# Shaping a minibinder against a bacterial repressor

A lone tryptophan, set in a helix, is the most distinctive residue of the site explored here on a repressor from Pseudomonadota. The binder was a 92-residue miniprotein with two helices. Every structure, and every gain, loss or tie in binding, was computed rather than measured.

Target sequence: MSEILPSSLPIPEFRKKKGRALARLDREQKMLESGPLGAERLLLNIAVDYMESHPNMSWDQALFAARAYLNRAHD

Starting binder: SKELWEAAGKELQAFNRGLLKTLKKKINKALDKINKMFIEAVKNGDKKLARKAERALKKLRREIKKAVSKIFAKVNAKADQLEAEVLAKEAQ

Here is the predicted structure of the unmutated complex.
């Protein structure tokens, strides 16, 4: 119980947020090349979004997921 | 009852979301400040300010890890509180 939230947390919300994050990523990726910390901002913001959708996810796991997401979106 | 557990879950989700929203705002505010330091350092050729900005970024990364640990602790405590409240209500 200590690190597991109730099962009522909505997994479909994560999928929906991921879709919207793809659209936002495309816009923000174009901005990354213009700012010295744009890439860091995008990475950290997406990592927090992963934690919101997956409350059991550690910060290191969220960073890894955010990095993987960004790599797939750059395809 | 199912309604009590669902209400507790929604309350916990909102609590977690609020804490993470605050963290996100703090991260962005800190990055804005550090970004200004880098821009100024480049404009003025100020290597000392650039190194200060780099140290601030490393510190921010450490502070985020600490903040996340505190958020986990608060959310877990809230979950325990809500579970106890539901169980107490179901015992009546």

Each design was made from the working design, the best up to that point, and compared with it. All replacements were in the binder.

## The binder's second helix

The first design carried Phe72Val in helix 2. The starting binder had no reliable placement on the target, so Phe72 had no known partners. The variant's predicted affinity came out behind, and it was set aside. It was just as hard to place, leaving no contacts to explain the result.

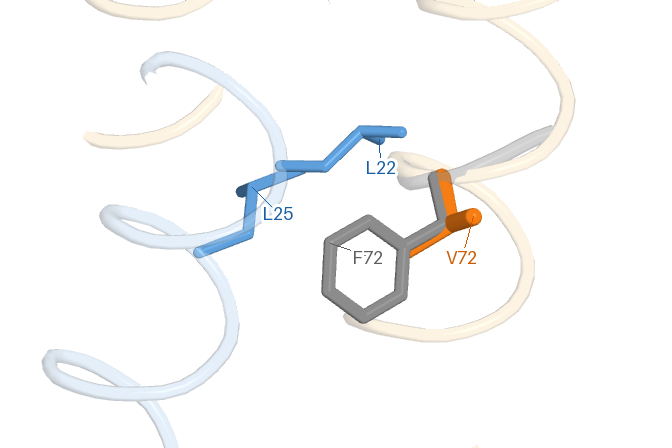
Phe72Val near target Leu22 and Leu25, with the old binder laid onto the new pose, the old side chain gray, the new one orange and target residues blue. Only one of the repeated predictions is pictured each time, with dashes for its possible hydrogen bonds; the discussion ignores those that don't recur across predictions.

Leu31Asp + Arg61Gln + Ala79Tyr changed one residue in helix 1 and two in helix 2, again with no known partners. This variant was expected to bind less tightly than the working design. Its position also stayed uncertain, and the starting sequence was retained.

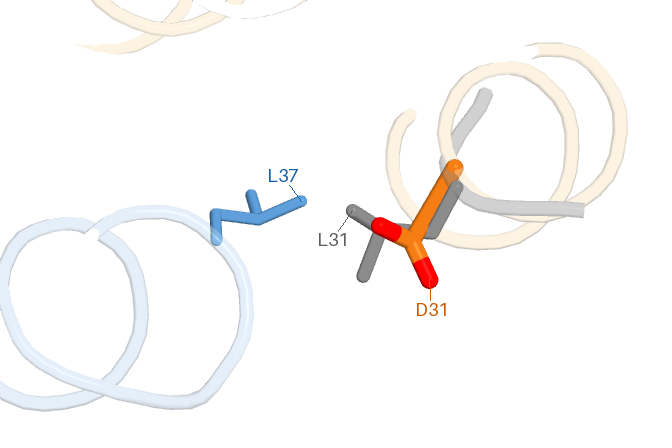
Leu31Asp near target Leu37, with the old binder laid onto the new pose.

Lys65His + Ser69Asp + Asn76Gln altered three helix 2 residues whose partners were likewise unknown. Predicted affinity increased greatly, and this became the working design. The binder now took up a definite position, with His65 against the target's Trp59, while Asp69 and Gln76 made no lasting contact. A histidine ring may suit the flat tryptophan better than a flexible lysine does, but the three replacements were not tested separately.

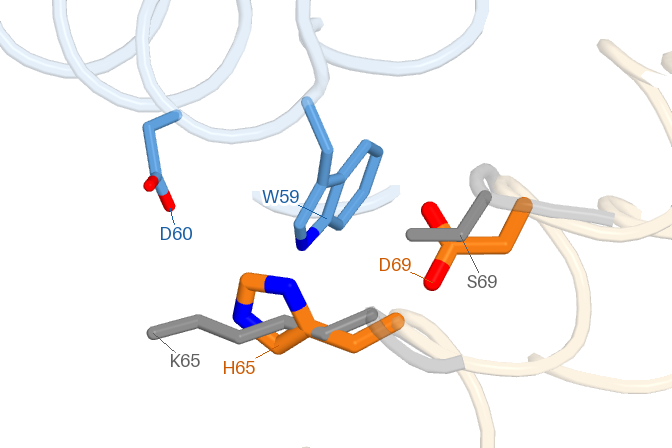
Lys65His + Ser69Asp with target Trp59 and Asp60.

## The first helix and its neighbors

Lys24Glu + Asn28Glu came next, in helix 1. Lys24 had lain against target Asn45 and Val48 and formed a salt bridge with Asp49, while Asn28 had hydrogen-bonded to target Arg41 and Asn45. With these replacements, binding was predicted to be far poorer, and the pair was dropped. The complex lost its defined arrangement. Reversing the charge opposite the target's Asp49 probably turned attraction into repulsion, though disturbing the asparagine's hydrogen bonds could also have mattered.

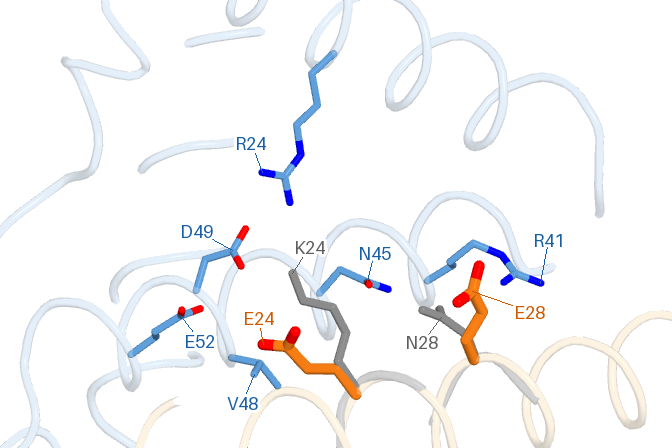
Lys24Glu + Asn28Glu laid onto the earlier pose, with target Arg41, Asn45, Val48, Asp49 and Glu52.

Asn35Glu + Arg61Asp + Val68Leu involved both helices. Asn35 had touched target Pro36 and Leu37 and hydrogen-bonded to the latter's backbone. Arg61 had formed a salt bridge with target Glu40, and Val68 had rested on target Met51 and Trp59. The variant's computed affinity fell far behind the working design's, and it was discarded. No dependable placement remained. Possible causes included a lost backbone bond, an acid facing the target's Glu40 and crowding by the larger leucine.

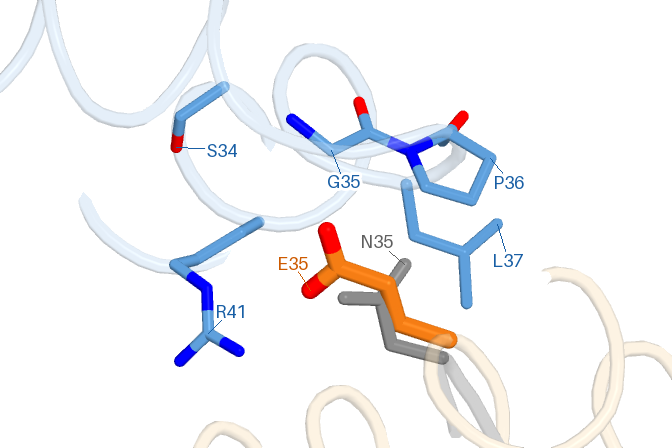
Asn35Glu laid onto the earlier pose, with target Gly35, Pro36, Leu37 and Arg41.

Asn35Tyr changed only the residue that met the target's Pro36–Leu37 loop. The variant was expected to bind much less tightly and was not kept. Its position became uncertain, and here a single replacement was responsible. A short amide can approach a loop backbone closely and hydrogen-bond to it, a fit that the bulky tyrosine probably could not reproduce.

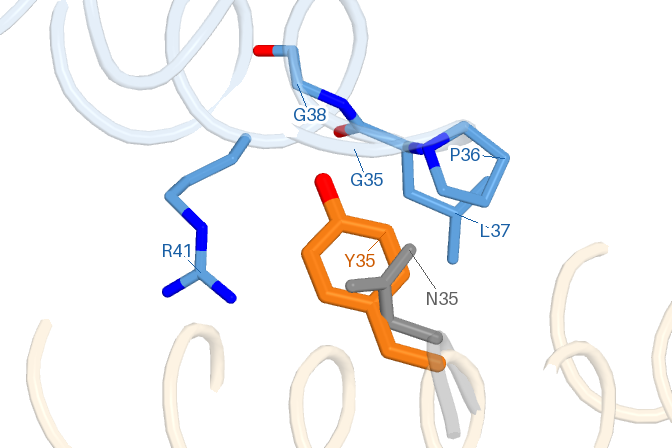
Asn35Tyr laid onto the earlier pose, with target Gly35, Pro36, Leu37 and Arg41.

Leu31Phe + Phe38Asp changed residues on either side of that asparagine. Leu31 had leaned on target Arg41, and Phe38 had covered target Pro36 and Leu37. Modelled affinity decreased sharply, so the working design stood. The variant found no settled position. A ring may have been too large at position 31, or a short acid a poor cover for the nonpolar loop.

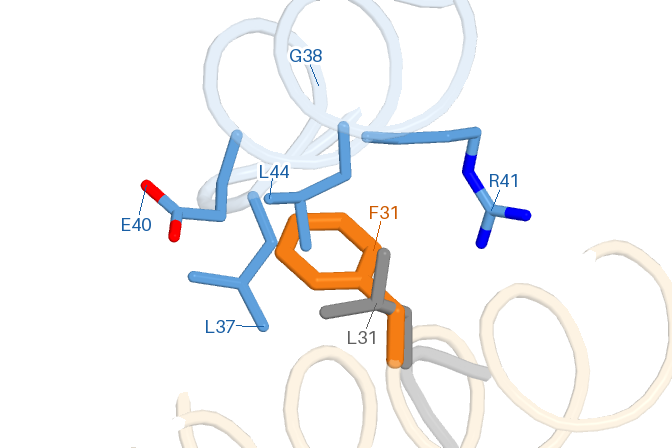
Leu31Phe laid onto the earlier pose, with target Leu37, Glu40, Arg41 and Leu44.

In Asn16Ile + Arg61Asp + His65Asp, the first replacement was at a helix 1 residue that only grazed target Met51 and Pro55. Arg61 had paired with target Glu40, and His65 with target Trp59. Binding was predicted to be far poorer, and the set was rejected. Again the binder could not be placed reliably. The new aspartates may have been repelled by target Glu40 and Asp60, and one of them removed the ring beside the tryptophan.

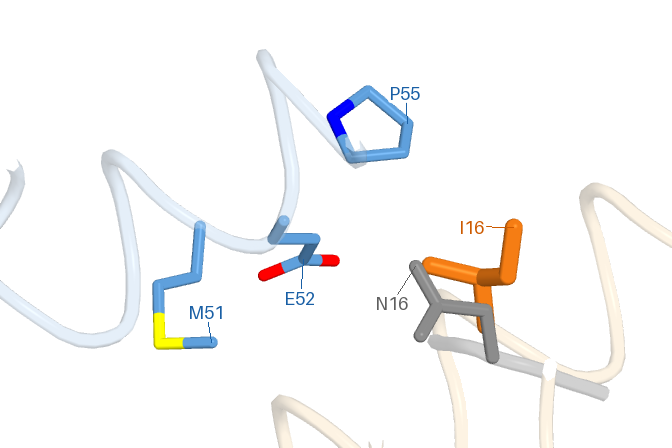
Asn16Ile laid onto the earlier pose, with target Met51, Glu52 and Pro55.

## The loops and edges of the site

Phe72Gln replaced a helix 2 ring that now lay on target Met51 and Ser58. The variant's predicted affinity came out ahead, making it the working design. Gln72 still touched the target's Met51 and added hydrogen bonds to the backbone of Pro55 and Met57. Loops often expose backbone groups that an amide can satisfy and a phenyl ring cannot, which probably explained the gain.

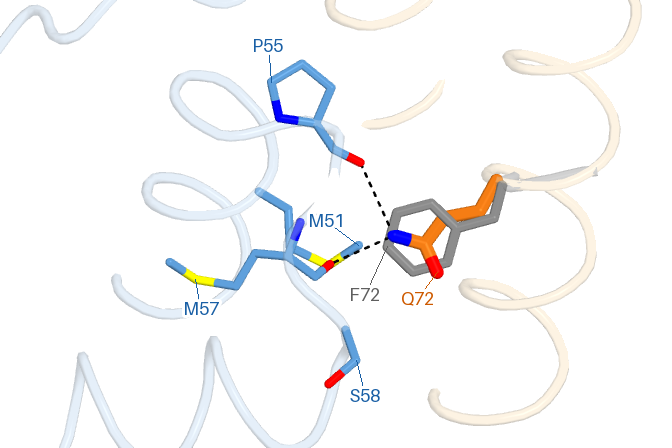
Phe72Gln with target Met51, Pro55, Met57 and Ser58, the old binder laid onto the new pose.

Leu23Ile + Asp80Glu made a conservative change in each helix. Leu23 had only brushed target Val48, and Asp80 target Met1. The variant was expected to bind about as well as the working design, which stayed in place. Neither new residue held a contact, although binder Asn16 gained a hydrogen bond to the backbone of target Met51. Both positions seemed too peripheral for such mild changes to matter.

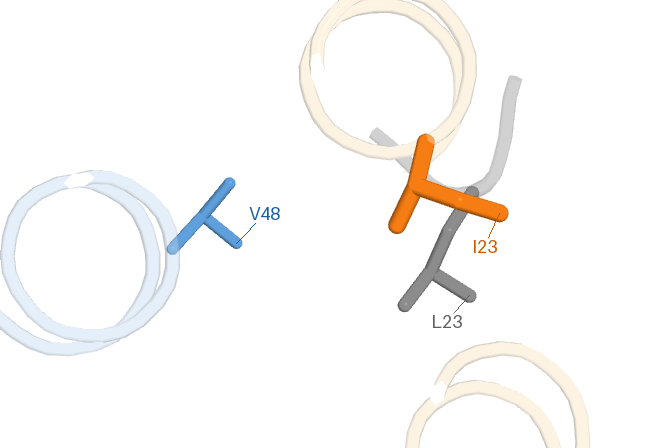
Leu23Ile with target Val48.

Ile64Phe + Asp80Tyr introduced two aromatic rings into helix 2. Ile64 had sat against target Leu44 and Trp59, while Asp80 had made only its faint contact with target Met1. Computed affinity decreased steeply, and the pair was abandoned. The complex was no longer well defined. Crowding at the more enclosed position 64 was the likelier cause, although it was not tested alone.

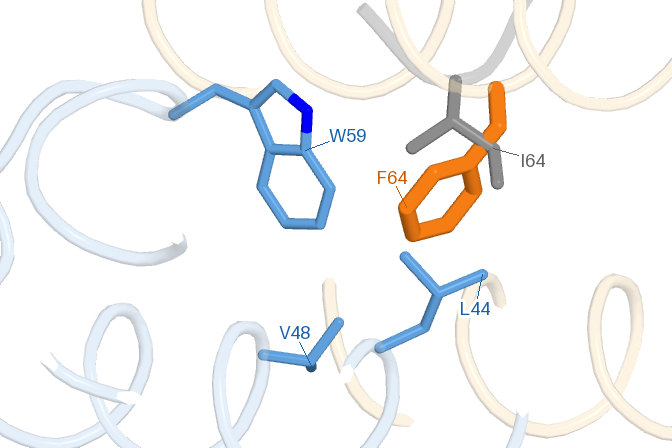
Ile64Phe with target Leu44, Val48 and Trp59.

Phe38Lys + Ile39Asp put charges near the end of helix 1. Phe38 had touched target Leu37, and Ile39 had no regular partner. Binding was predicted to be better, and both replacements were carried forward. Lys38 lay across target Pro36 and Leu37, and Asp39 reached Pro36. Elsewhere, binder Leu31, Asn35 and Leu57 picked up target Leu37, Gly35 and Glu40, respectively.

Unlike the aspartate tried earlier at position 38, lysine has a long hydrocarbon stem that can cover a nonpolar surface while its charge stays in water. That may have helped the helix settle against the loop.

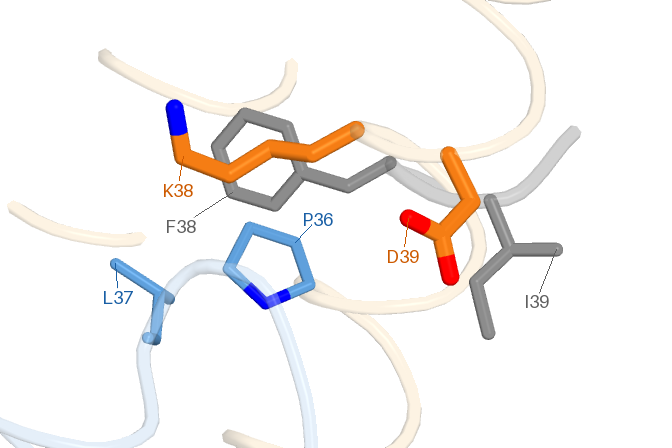
Phe38Lys + Ile39Asp with target Pro36 and Leu37.

## The nonpolar surface from Leu37 to Trp59 of the target

Asn16Pro + Leu20Val + Val68Ser surrounded the target's Met51. Asn16 had lightly touched it along with Glu52 and Pro55. Leu20 had rested on target Val48, Met51 and Glu52, and Val68 on target Met51 and Trp59. The variant's modelled affinity came out far behind, and it was set aside.

Pro16 met target Pro55, Val20 and Ser68 kept their predecessors' partners, and Ser68 added a hydrogen bond to the backbone of target Trp59. Binder Gln72 slipped off target Met51, but the contacts hardly explained so large a loss. Proline may have strained helix 1, and serine may have suited its nonpolar surroundings poorly.

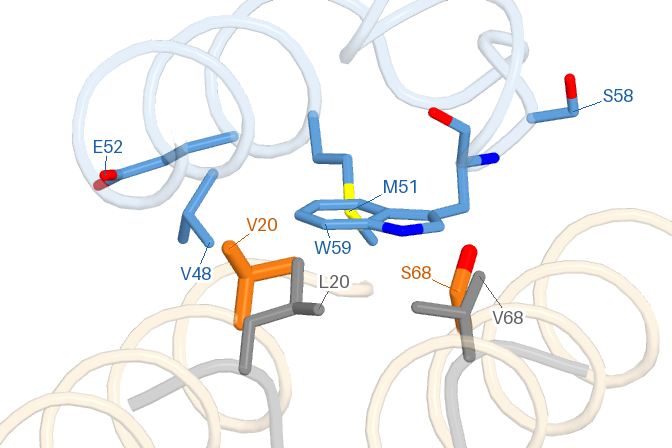
Leu20Val + Val68Ser with target Val48, Met51, Glu52, Ser58 and Trp59.

Leu57Trp + Val68Ala + Gln72Phe + Asp80Lys reworked helix 2. Leu57 had touched target Leu37 and Glu40, and Val68 target Met51 and Trp59. Gln72 had met target Met51 and bonded to the Met57 backbone, while Asp80 had no steady partner. The variant was expected to bind more tightly and became the working design.

Trp57 extended its reach to target Leu44, Ala68 kept valine's partners, and Lys80 remained free. The restored Phe72 lay along target Asn56, Met57 and Ser58. Binder Gln76 now bonded to the backbone of target Pro55, while Arg61 lost its salt bridge to target Glu40. Broader coverage by tryptophan and a closer approach allowed by alanine may have helped. Since glutamine had beaten phenylalanine as a single replacement, the ring either suited its new neighbors or was carried by their gains.

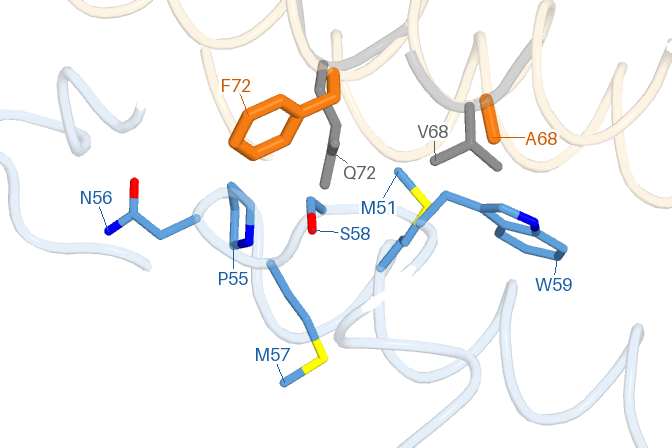
Gln72Phe + Val68Ala with target Met51, Pro55, Asn56, Met57, Ser58 and Trp59, the old binder laid onto the new pose.

Leu12His + Leu31Tyr + Ala79Pro followed. In helix 1, Leu12 had skimmed target Leu9 and Ile11, and Leu31 had lain on target Leu37 and Arg41. Ala79 had skimmed target Pro6 and Leu9. Predicted affinity decreased greatly, and the set was dropped.

Tyr31 kept leucine's partners, but His12 and Pro79 held none. The binder shifted, and although its Arg17 gained a salt bridge to target Glu52, its Asn16 lost backbone hydrogen bonds to target Met51 and Glu52. A bulky ring at position 31 or a proline within helix 2 could have caused the movement.

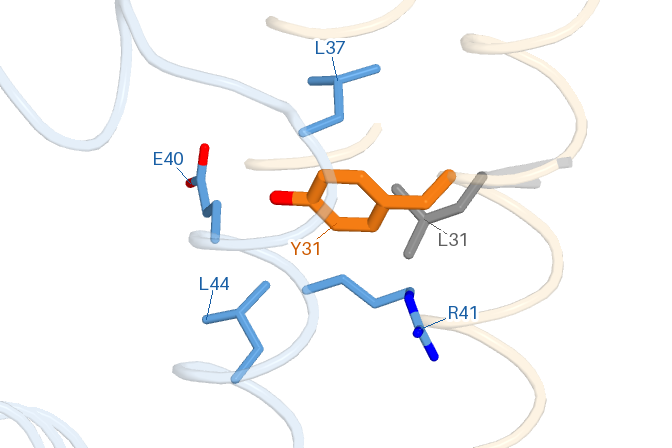
Leu31Tyr with target Leu37, Glu40, Arg41 and Leu44, the old binder laid onto the new pose.

Leu20Ile + Ile27Asn altered the middle of helix 1, where Leu20 had covered target Val48, Met51 and Glu52, and Ile27 had met target Leu44. Binding was predicted to be far poorer, so the working design was unchanged. Ile20 no longer reached the target's Val48, Asn27 held no contact, and binder Leu31 and Ile34 both left target Leu37. The return of the binder's Arg61 salt bridge did not compensate, suggesting that continuous nonpolar packing mattered more.

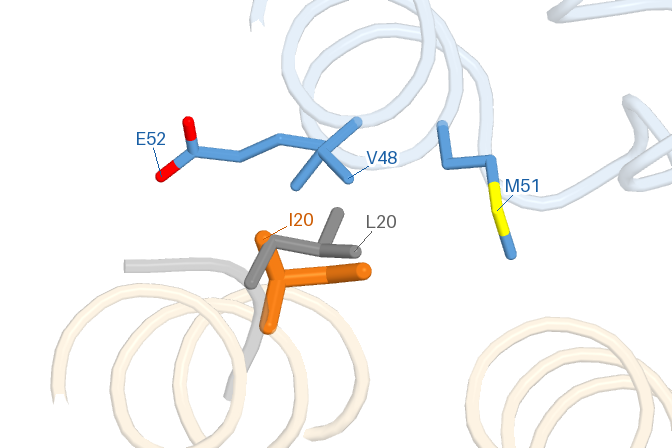
Leu20Ile with target Val48, Met51 and Glu52.

Asn16Gln + Ile34Val + Glu83Val touched widely separated positions. Asn16 had bonded to the backbone of target Met51 and Glu52 and rested on Pro55. Ile34 had touched target Leu37, and Glu83, in helix 2, had hydrogen-bonded to target Ser8. The variant's computed affinity came out behind, and it was not adopted.

Gln16 kept the backbone bond to target Met51 but not to Glu52, Val34 still met target Leu37, and Val83 had no partner. Binder Ile64 and Ala68 also lost target Trp59 and Met51, respectively. These small losses probably outweighed new contacts elsewhere, such as one between binder His65 and target Trp59.

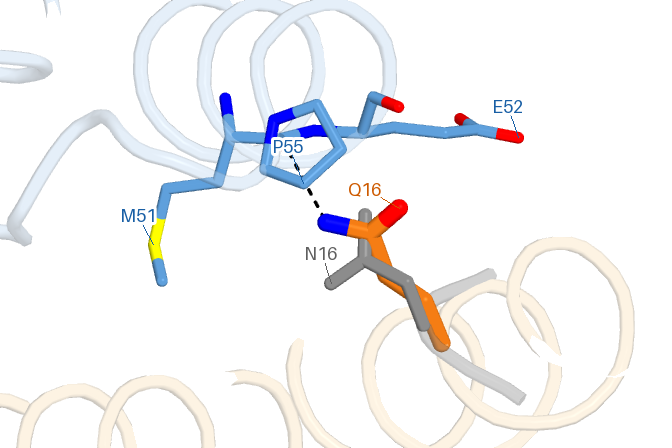
Asn16Gln with target Met51, Glu52 and Pro55.

## What the target wants

The best design was the one produced by Leu57Trp + Val68Ala + Gln72Phe + Asp80Lys, which also retained His65, Asp69, Gln76, Lys38 and Asp39 from earlier designs. It had a confidently modelled interface and was predicted to bind far better than the start.

Final binder: SKELWEAAGKELQAFNRGLLKTLKKKINKALDKINKMKDEAVKNGDKKLARKAERAWKKLRREIHKAADKIFAKVQAKAKQLEAEVLAKEAQ

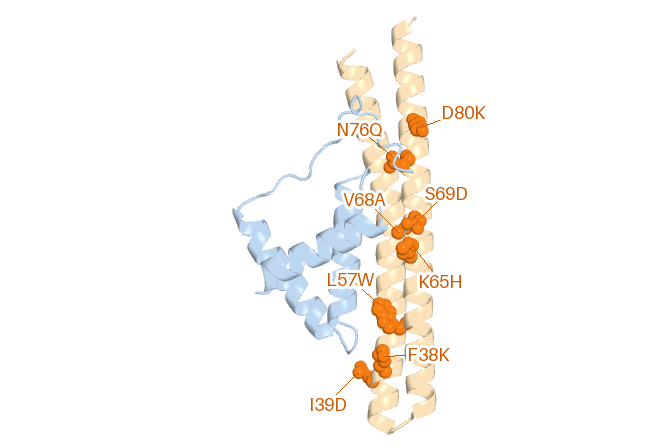
The whole final complex, with the target pale blue, the binder pale orange and side chains that differ from the start shown as orange spheres.

The predictions favored continuous nonpolar cover over the target's Leu37, Leu44, Val48, Met51 and Trp59. The binder supplied it with aliphatic side chains at positions 20, 27, 31, 34 and 64, tryptophan at 57, histidine at 65 and a small nonpolar residue at 68. Position 72 accommodated either phenylalanine or glutamine, depending on its neighbors.

Around that surface, the predictions favored well-matched polar groups: binder Lys24 opposite target Asp49 and Glu52, Asn28 opposite target Arg41 and Asn45, and amides at binder positions 16, 35 and 76 to meet the target's backbone. Lys38 and Asp39 together suited the target's Pro36 loop.

The predictions argued against acids facing the target's acidic residues, aromatic rings at binder positions 31, 35 and 64, shorter or β-branched substitutes for Leu20, and prolines within the helices. Of these warnings, only tyrosine at position 35 was tested alone, and the rest were inferred from combined replacements.